User: The target is a bacterial HicB-like antitoxin domain-containing protein: MVEIQPIRVQVELEEDGRFLASVPDLPGVMAYGSNADEAIRKVKSIALQVLADMIESGDDVPAPLKVLFAA

The starting binder is an antibody Fv: VH: QVQLVQSGAEVKKPGSSVKVSCKASGGTFSDYFIHWVRQAPGQGLEWIGRIDPSDGYTTYNQKFKGRATITADKSTSTAYMELSSLRSEDTAVYYCARDYYADGTYPAYWGQGTLVTVSS VL: QIQLTQSPSSLSASVGDRVTITCSASSSVEVLYWYQQKPGKAPKAWIYYSSKLMSGVPSRFSGSGSGTDYTLTISSLQPEDFATYYCQQYKSATLTFGGGTKVEIK

Structure prediction before any mutation:
Amino acid sequence: MVEIQPIRVQVELEEDGRFLASVPDLPGVMAYGSNADEAIRKVKSIALQVLADMIESGDDVPAPLKVLFAA
Amino acid sequence: QVQLVQSGAEVKKPGSSVKVSCKASGGTFSDYFIHWVRQAPGQGLEWIGRIDPSDGYTTYNQKFKGRATITADKSTSTAYMELSSLRSEDTAVYYCARDYYADGTYPAYWGQGTLVTVSS
Amino acid sequence: QIQLTQSPSSLSASVGDRVTITCSASSSVEVLYWYQQKPGKAPKAWIYYSSKLMSGVPSRFSGSGSGTDYTLTISSLQPEDFATYYCQQYKSATLTFGGGTKVEIK
């Protein structure tokens, strides 16, 4: 049985003092914040918007989202 | 539907400044970065910078740092770009554009453009 | 900052032709974006995250690539596809555009 991994969020401090959050499973998805919690909150919101667009267009989505719904 | 409406065309003399406005509608203004991009006649696109209207944080193309000033007024949903010390090579159409996903990476909703002509 | 080199700078093709435009980055980028611009008009967002079509973009358009090398392909060129196409990248808080590829009909 293959275990489903969560969609990971990474956060790092940029040289200018801003935090950059990113989602490795969704290349290009990122957000800046004045602190880590803000950056993480923003990137989760953007990631969900991107995933919604991917579902609507029929694109392949990460496994955690595929198992979220049953039909 | 996101709409960006820019101020009208301007004719300027070398050494002066220009301030272009960009009024946004059809979304939450403070949630999305506003970018400024210019295009000289017959030339390609050149990014000037962007602003996060929520806190006023700006990032500039290094080429324009010191000459360009990008601001936003949340109460009027309007962004501004001011370019100082104008030269003839600054003659261009200046566009504002809003991000697609509010991540600062993809200017997707564009204003109609503002022609700035710098002539002696 | 990352430089984007588009090739060709211009091309002429017939309706129905397969058209391929390339965009090469001076160093690796995560994703690439494309715009379509017609004369006298603002650019239109066209392809995002390298391969995803904006709403309303015909399915004859596709985007692909990774790292430094990206392409935009039109499988069967139509008269309304006359435009200049620009690539764009974002890395380290800096956006840059390619020089554009002008597509003209023979």

Where on the target is the site?

Model: The modelled site spans target Arg18, Met30 and Tyr32 in strands, Ile46, Gln49, Val50, Asp53, Met54 and Ser57 in helical structure, and Asp16, Pro27, Gly28, Val29 and Asp59 in loops. Numbering is sequential along each chain and follows no antibody scheme. All structures and outcomes here are computed predictions, untested by experiment.

User: Call the best design so far the template. After VH A102M, in CDR-H3, how well does it bind?

Model: The starting Fv has no reliable placement on the target, so the contacts of VH Ala102 are unknown. The mutant is predicted to bind less well. Its placement is uncertain too, leaving the cost of the longer side chain unexplained.

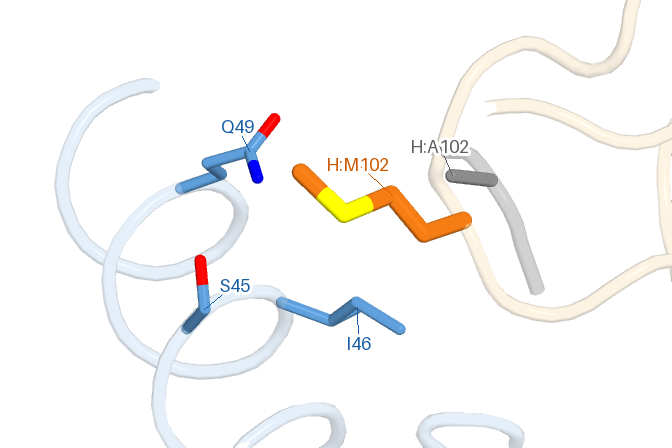
VH A102M is shown with target Ser45, Ile46 and Gln49, with the old side chain gray, the new one orange and target residues blue. These views use one predicted model apiece and draw its polar contacts as dashes; only those that persist from model to model count as bonds in the text.

User: With VH Y101F, next door, does the binder become less sticky?

Model: The partners of VH Tyr101 are also unknown, but yes, the prediction is less sticky. Phenylalanine lacks only the hydroxyl, which suggests that group matters, though there is no dependable pose to show how.

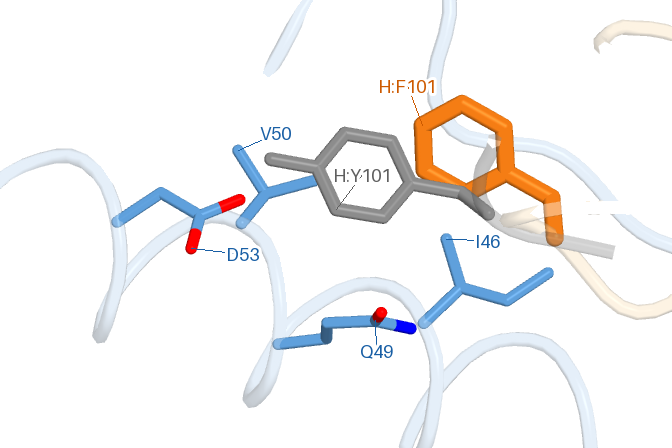
VH Y101F is shown with target Ile46, Gln49, Val50 and Asp53.

User: Does binding go down after VH Y100P, in the same loop?

Model: What VH Tyr100 touches is unclear, and predicted binding stays about level. The pose remains uncertain, but the aromatic ring seems to add little here. The template is unchanged.

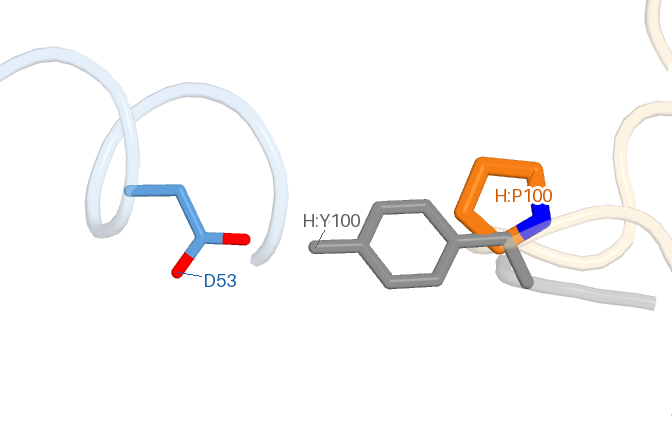
VH Y100P is shown with target Asp53.

User: Would VL Y49K, in CDR-L2, be preferred over the template?

Model: The contacts of VL Tyr49 cannot be assigned either. The template is expected to bind better. This position may suit a ring more than a flexible cation, but the mutant's pose is too doubtful to say why.

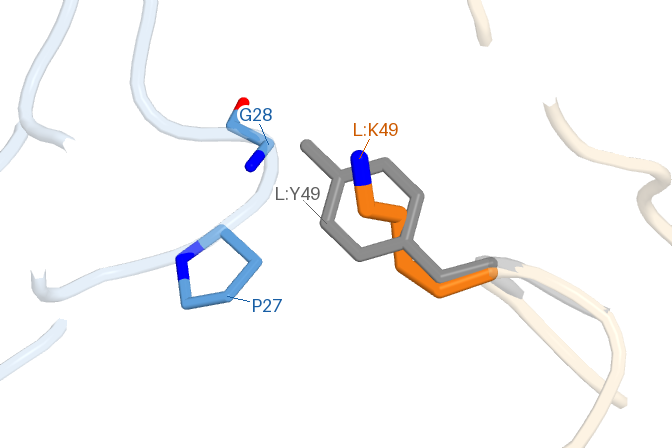
VL Y49K is shown with target Pro27 and Gly28, with the old binder laid onto the new pose.

User: What happens if we return to VH Tyr101, its partners still unknown, and go with Y101R?

Model: Predicted binding gets weaker, again without a trustworthy pose. Since neither arginine nor phenylalanine matches tyrosine, the ring and hydroxyl may be needed together.

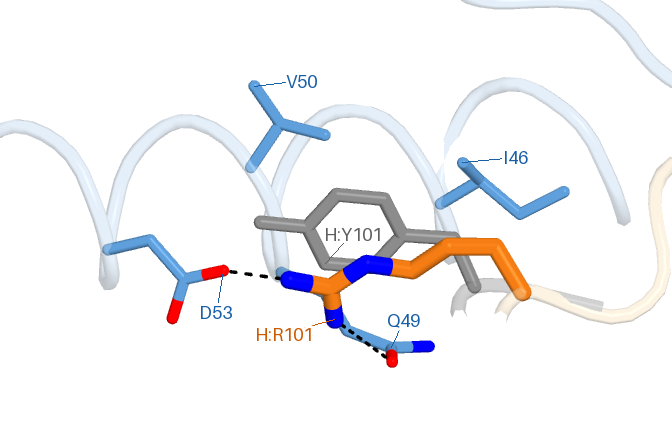
VH Y101R is shown with target Ile46, Gln49, Val50 and Asp53.

User: Label VH Y57W, in CDR-H2, as gain, loss or neutral.

Model: VH Tyr57 has no assignable contacts in the starting design. The replacement is a large predicted gain, and this mutant becomes the template. The Fv now takes a well-defined pose, with VH Trp57 against target Arg18 and Tyr32. The broad indole probably suits this strand surface because it can lie against both an arginine and an aromatic ring.

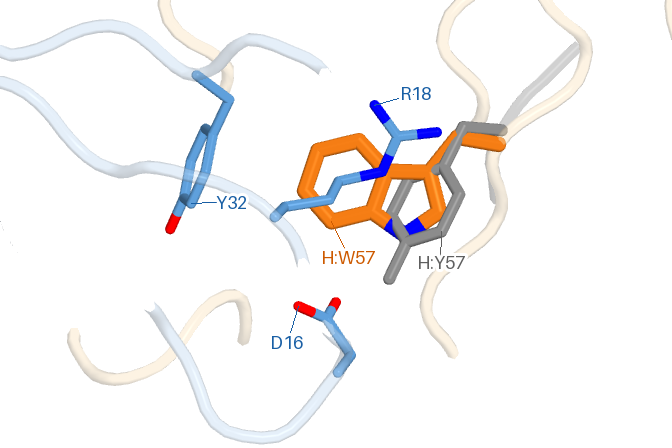
VH Y57W is shown with target Asp16, Arg18 and Tyr32.

User: VL Lys52, in CDR-L2, rests on target Met54 and forms a salt bridge with target Asp59. How well does the Fv bind after VL K52R?

Model: Better than before, by prediction, so the replacement joins the template. Arginine keeps both contacts and adds a hydrogen bond to target Ser57. Its guanidinium group has several donors, which likely lets it serve the serine and aspartate at once.

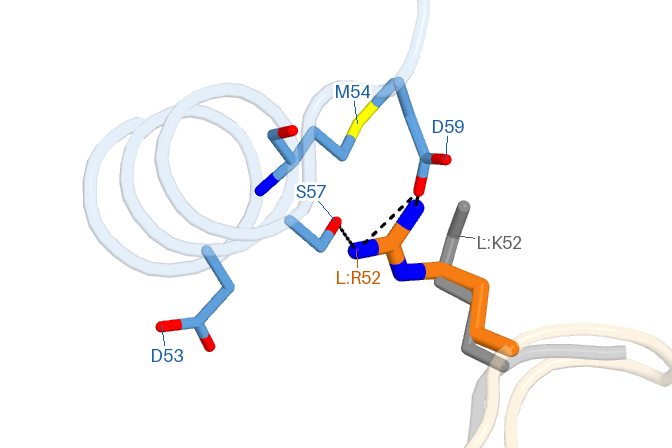
VL K52R is shown with target Asp53, Met54, Ser57 and Asp59.

User: So VL Arg52 engages target Met54, Ser57 and Asp59. Is the VL R52N mutant less sticky?

Model: Yes, it is modelled as far less sticky. Asparagine only grazes target Asp59, probably being too short, as well as uncharged, to stand in for arginine. VL Glu30 and Val31 also lose their contacts with target Pro27, and VL Glu30 its bond to the target Gly28 backbone, although VH Asp103 gains contact with target Met30.

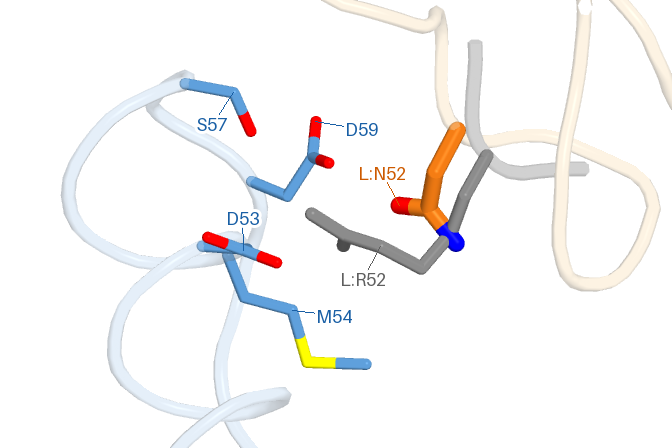
VL R52N is shown with target Asp53, Met54, Ser57 and Asp59.

User: VH Trp57 lies against target Arg18 and Tyr32. Does binding go down with VH W57Y in this template?

Model: Yes, computed binding drops sharply. Tyrosine still meets target Arg18 and hydrogen-bonds to target Asp16, but misses target Tyr32. The polar bond apparently cannot make up for the indole's wider packing.

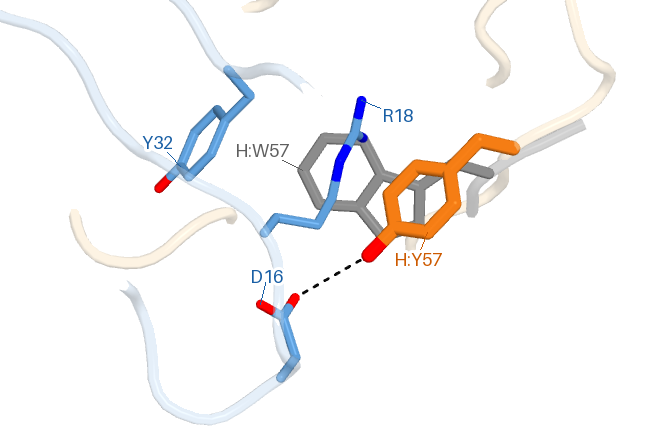
VH W57Y is shown with target Asp16, Arg18 and Tyr32.

User: Would VL R52I, replacing the partner of target Met54, Ser57 and Asp59, be preferred over the template?

Model: No, the template is predicted to bind far better. Isoleucine retains only target Met54, so hydrophobic contact alone seems insufficient. Elsewhere, VL Tyr48 gains packing and a hydrogen bond with target Asp53, while VL Val31 leaves target Pro27.

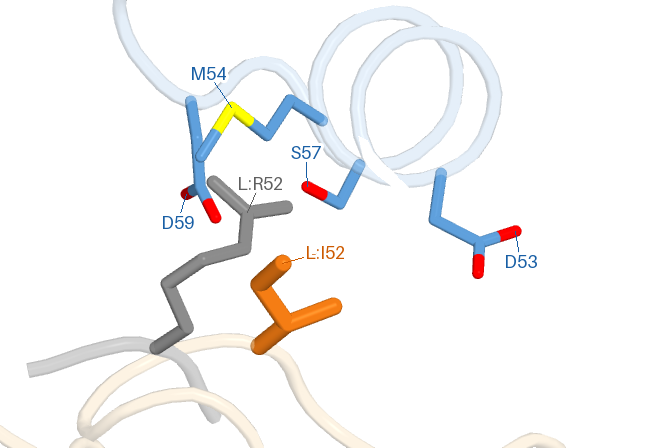
VL R52I is shown with target Asp53, Met54, Ser57 and Asp59.

User: What happens if that same arginine gives way to tyrosine, VL R52Y?

Model: Modelled binding gets much weaker. The ring reaches target Met54 and Asp59, but without the salt bridge or the bond to target Ser57, suggesting that reach cannot replace charge. VL Glu30 and Val31 lose the same loop contacts as with asparagine, while VH Tyr101 gains packing against target Asp53.

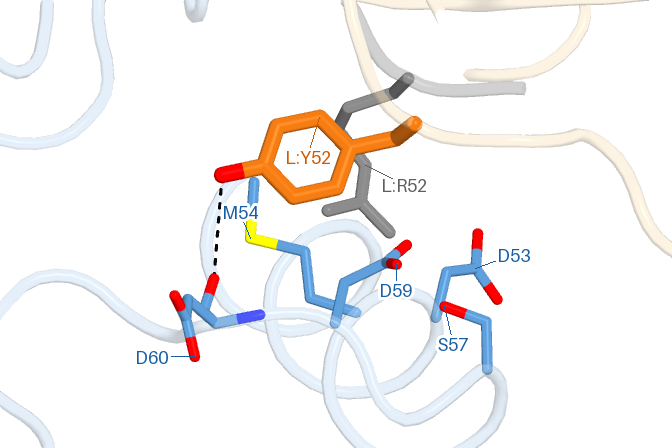
VL R52Y is shown with target Asp53, Met54, Ser57, Asp59 and Asp60.

User: VL Tyr48, in the framework, just brushes target Asp53. Is VL Y48F a gain, a loss or neutral?

Model: A large predicted loss. Phenylalanine makes no lasting target contact, while VL Tyr90 gains packing against target Tyr32. The hydroxyl appears to matter, but so faint a contact does not explain the size of the effect.

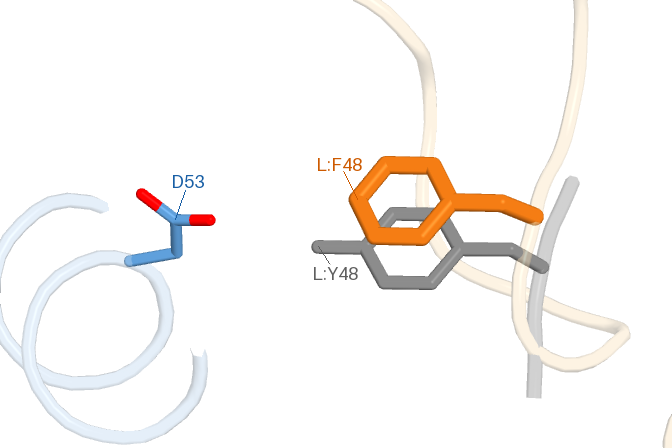
VL Y48F is shown with target Asp53.

User: After VH W57H, replacing the indole on target Arg18 and Tyr32, how well does the Fv bind?

Model: Far less well, according to the prediction. Histidine touches target Arg18 and hydrogen-bonds to it and to target Asp16, and VH Asp52 gains a salt bridge to that arginine. Yet like tyrosine, it misses target Tyr32, which supports the idea that broad packing counts most here.

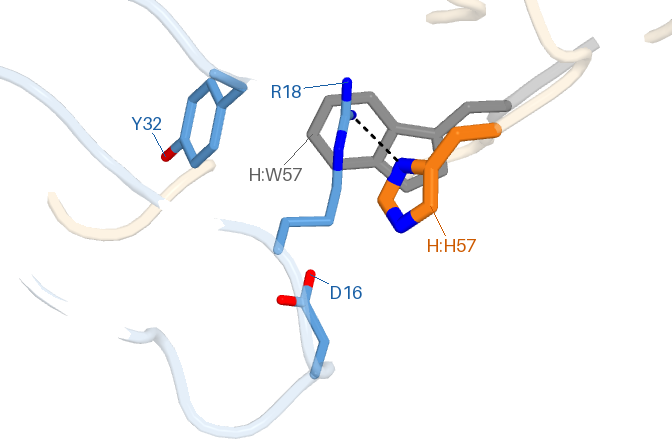
VH W57H is shown with target Asp16, Arg18 and Tyr32.

User: VH Thr105, in CDR-H3, sits against target Met30. Does VH T105L make the binder less sticky?

Model: No, it is expected to be about equally sticky, and the template keeps threonine. Leucine meets the same methionine, and VL Tyr90 gains packing against target Tyr32. The extra hydrophobic bulk seems to bring no benefit.

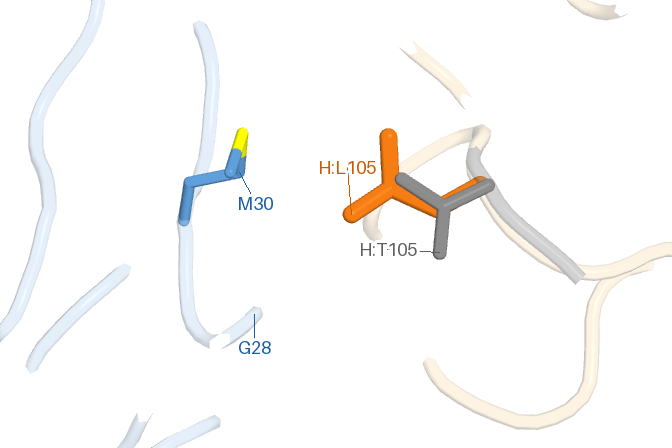
VH T105L is shown with target Gly28 and Met30.

User: VH Asp103, also in CDR-H3, only skims target Met30, Tyr32 and Ile46. Does binding go down after VH D103S?

Model: No, predicted binding goes up, and this mutant becomes the template. Serine nestles against target Met30 and hydrogen-bonds to its backbone. A small neutral hydroxyl probably suits these largely nonpolar surroundings better than a carboxylate, which is costly to strip of water.

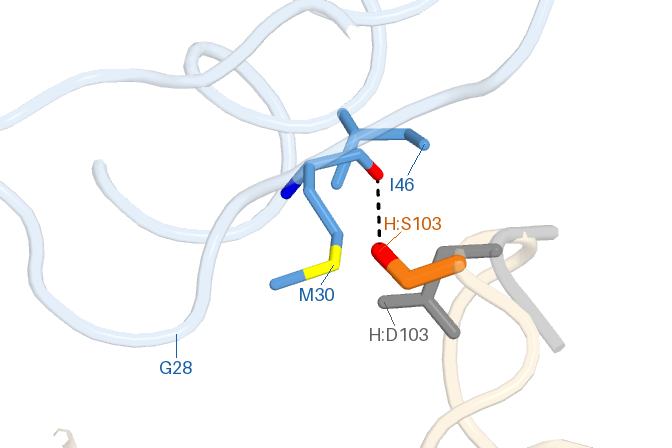
VH D103S is shown with target Gly28, Met30 and Ile46.

User: VL Leu95, in CDR-L3, has no consistent contact with the target. Would VL L95V be preferred?

Model: No, neither is predicted to bind better, so leucine stays. Valine also finds no stable partner, which may explain the tolerance, although VH Tyr101 picks up packing against target Asp53.

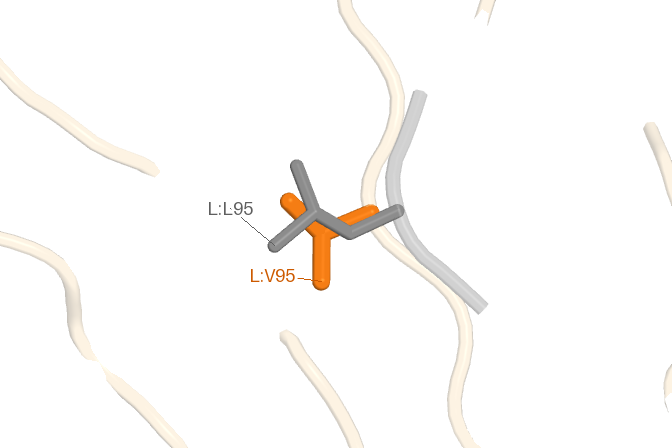
VL L95V is shown with no target residue close enough to be drawn.

User: VH Ser103 touches target Met30 and bonds to its backbone. What happens with VH S103R?

Model: Computed binding gets much weaker. Arginine loses both contacts and lies against target Lys42, where the positive charges likely repel. VL Glu30 also lets go of target Pro27 and Gly28, though VH Phe33 gains contact with target Tyr32.

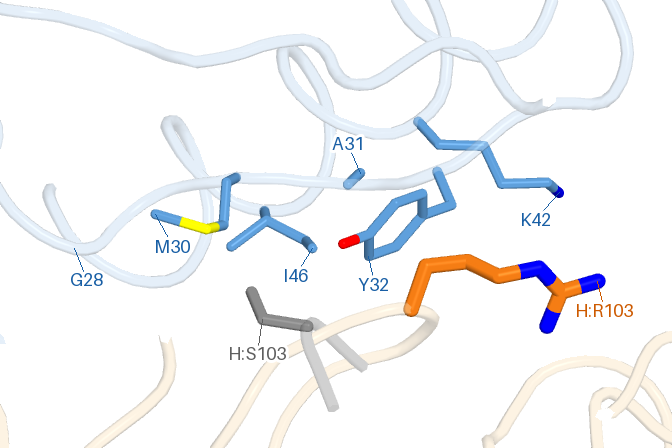
VH S103R is shown with target Gly28, Met30, Ala31, Tyr32, Lys42 and Ile46.

User: Which design ranks highest overall?

Model: VH Y57W + VH D103S + VL K52R, which has a confidently modelled interface and is predicted to bind far better than the start: VH: QVQLVQSGAEVKKPGSSVKVSCKASGGTFSDYFIHWVRQAPGQGLEWIGRIDPSDGWTTYNQKFKGRATITADKSTSTAYMELSSLRSEDTAVYYCARDYYASGTYPAYWGQGTLVTVSS VL: QIQLTQSPSSLSASVGDRVTITCSASSSVEVLYWYQQKPGKAPKAWIYYSSRLMSGVPSRFSGSGSGTDYTLTISSLQPEDFATYYCQQYKSATLTFGGGTKVEIK

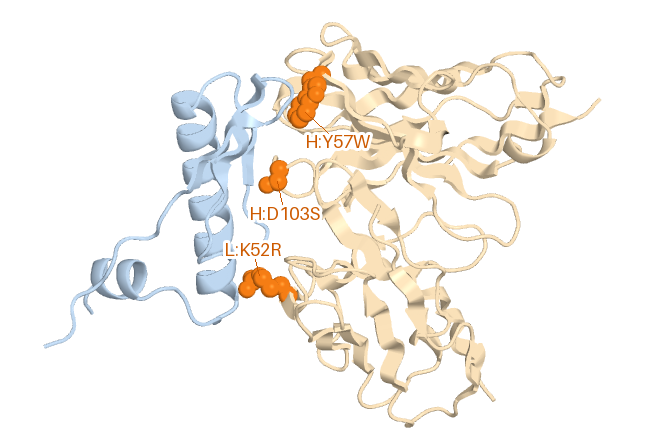
The whole final complex is shown with the target pale blue, the binder pale orange and the side chains that differ from the start as orange spheres.

User: What does this target want from a binder?

Model: The predictions favor tryptophan at VH 57 to span target Arg18 and Tyr32, and a small neutral serine at VH 103 to bond with the target Met30 backbone. At VL 52 they favor a long cation, arginine over lysine, for target Met54, Ser57 and Asp59.

Tyrosines carry much of the remaining modelled interface. VH Tyr101 covers target Ile46, Gln49 and Val50 and hydrogen-bonds to target Asp53. VL Tyr49 lies on target Gly28, Val29 and Val50, and VL Tyr90 meets target Met30 and Tyr32. Around them, VH Asp55 pairs with target Arg18, and VL Glu30 and Val31 hold the target loop at Pro27 and Gly28.

VH 100, VH 105 and VL 95 each tolerate the one replacement tried. The predictions disfavor smaller rings at VH 57, uncharged residues at VL 52, either charge at VH 103, and giving up tyrosine at VH 101, VL 48 or VL 49.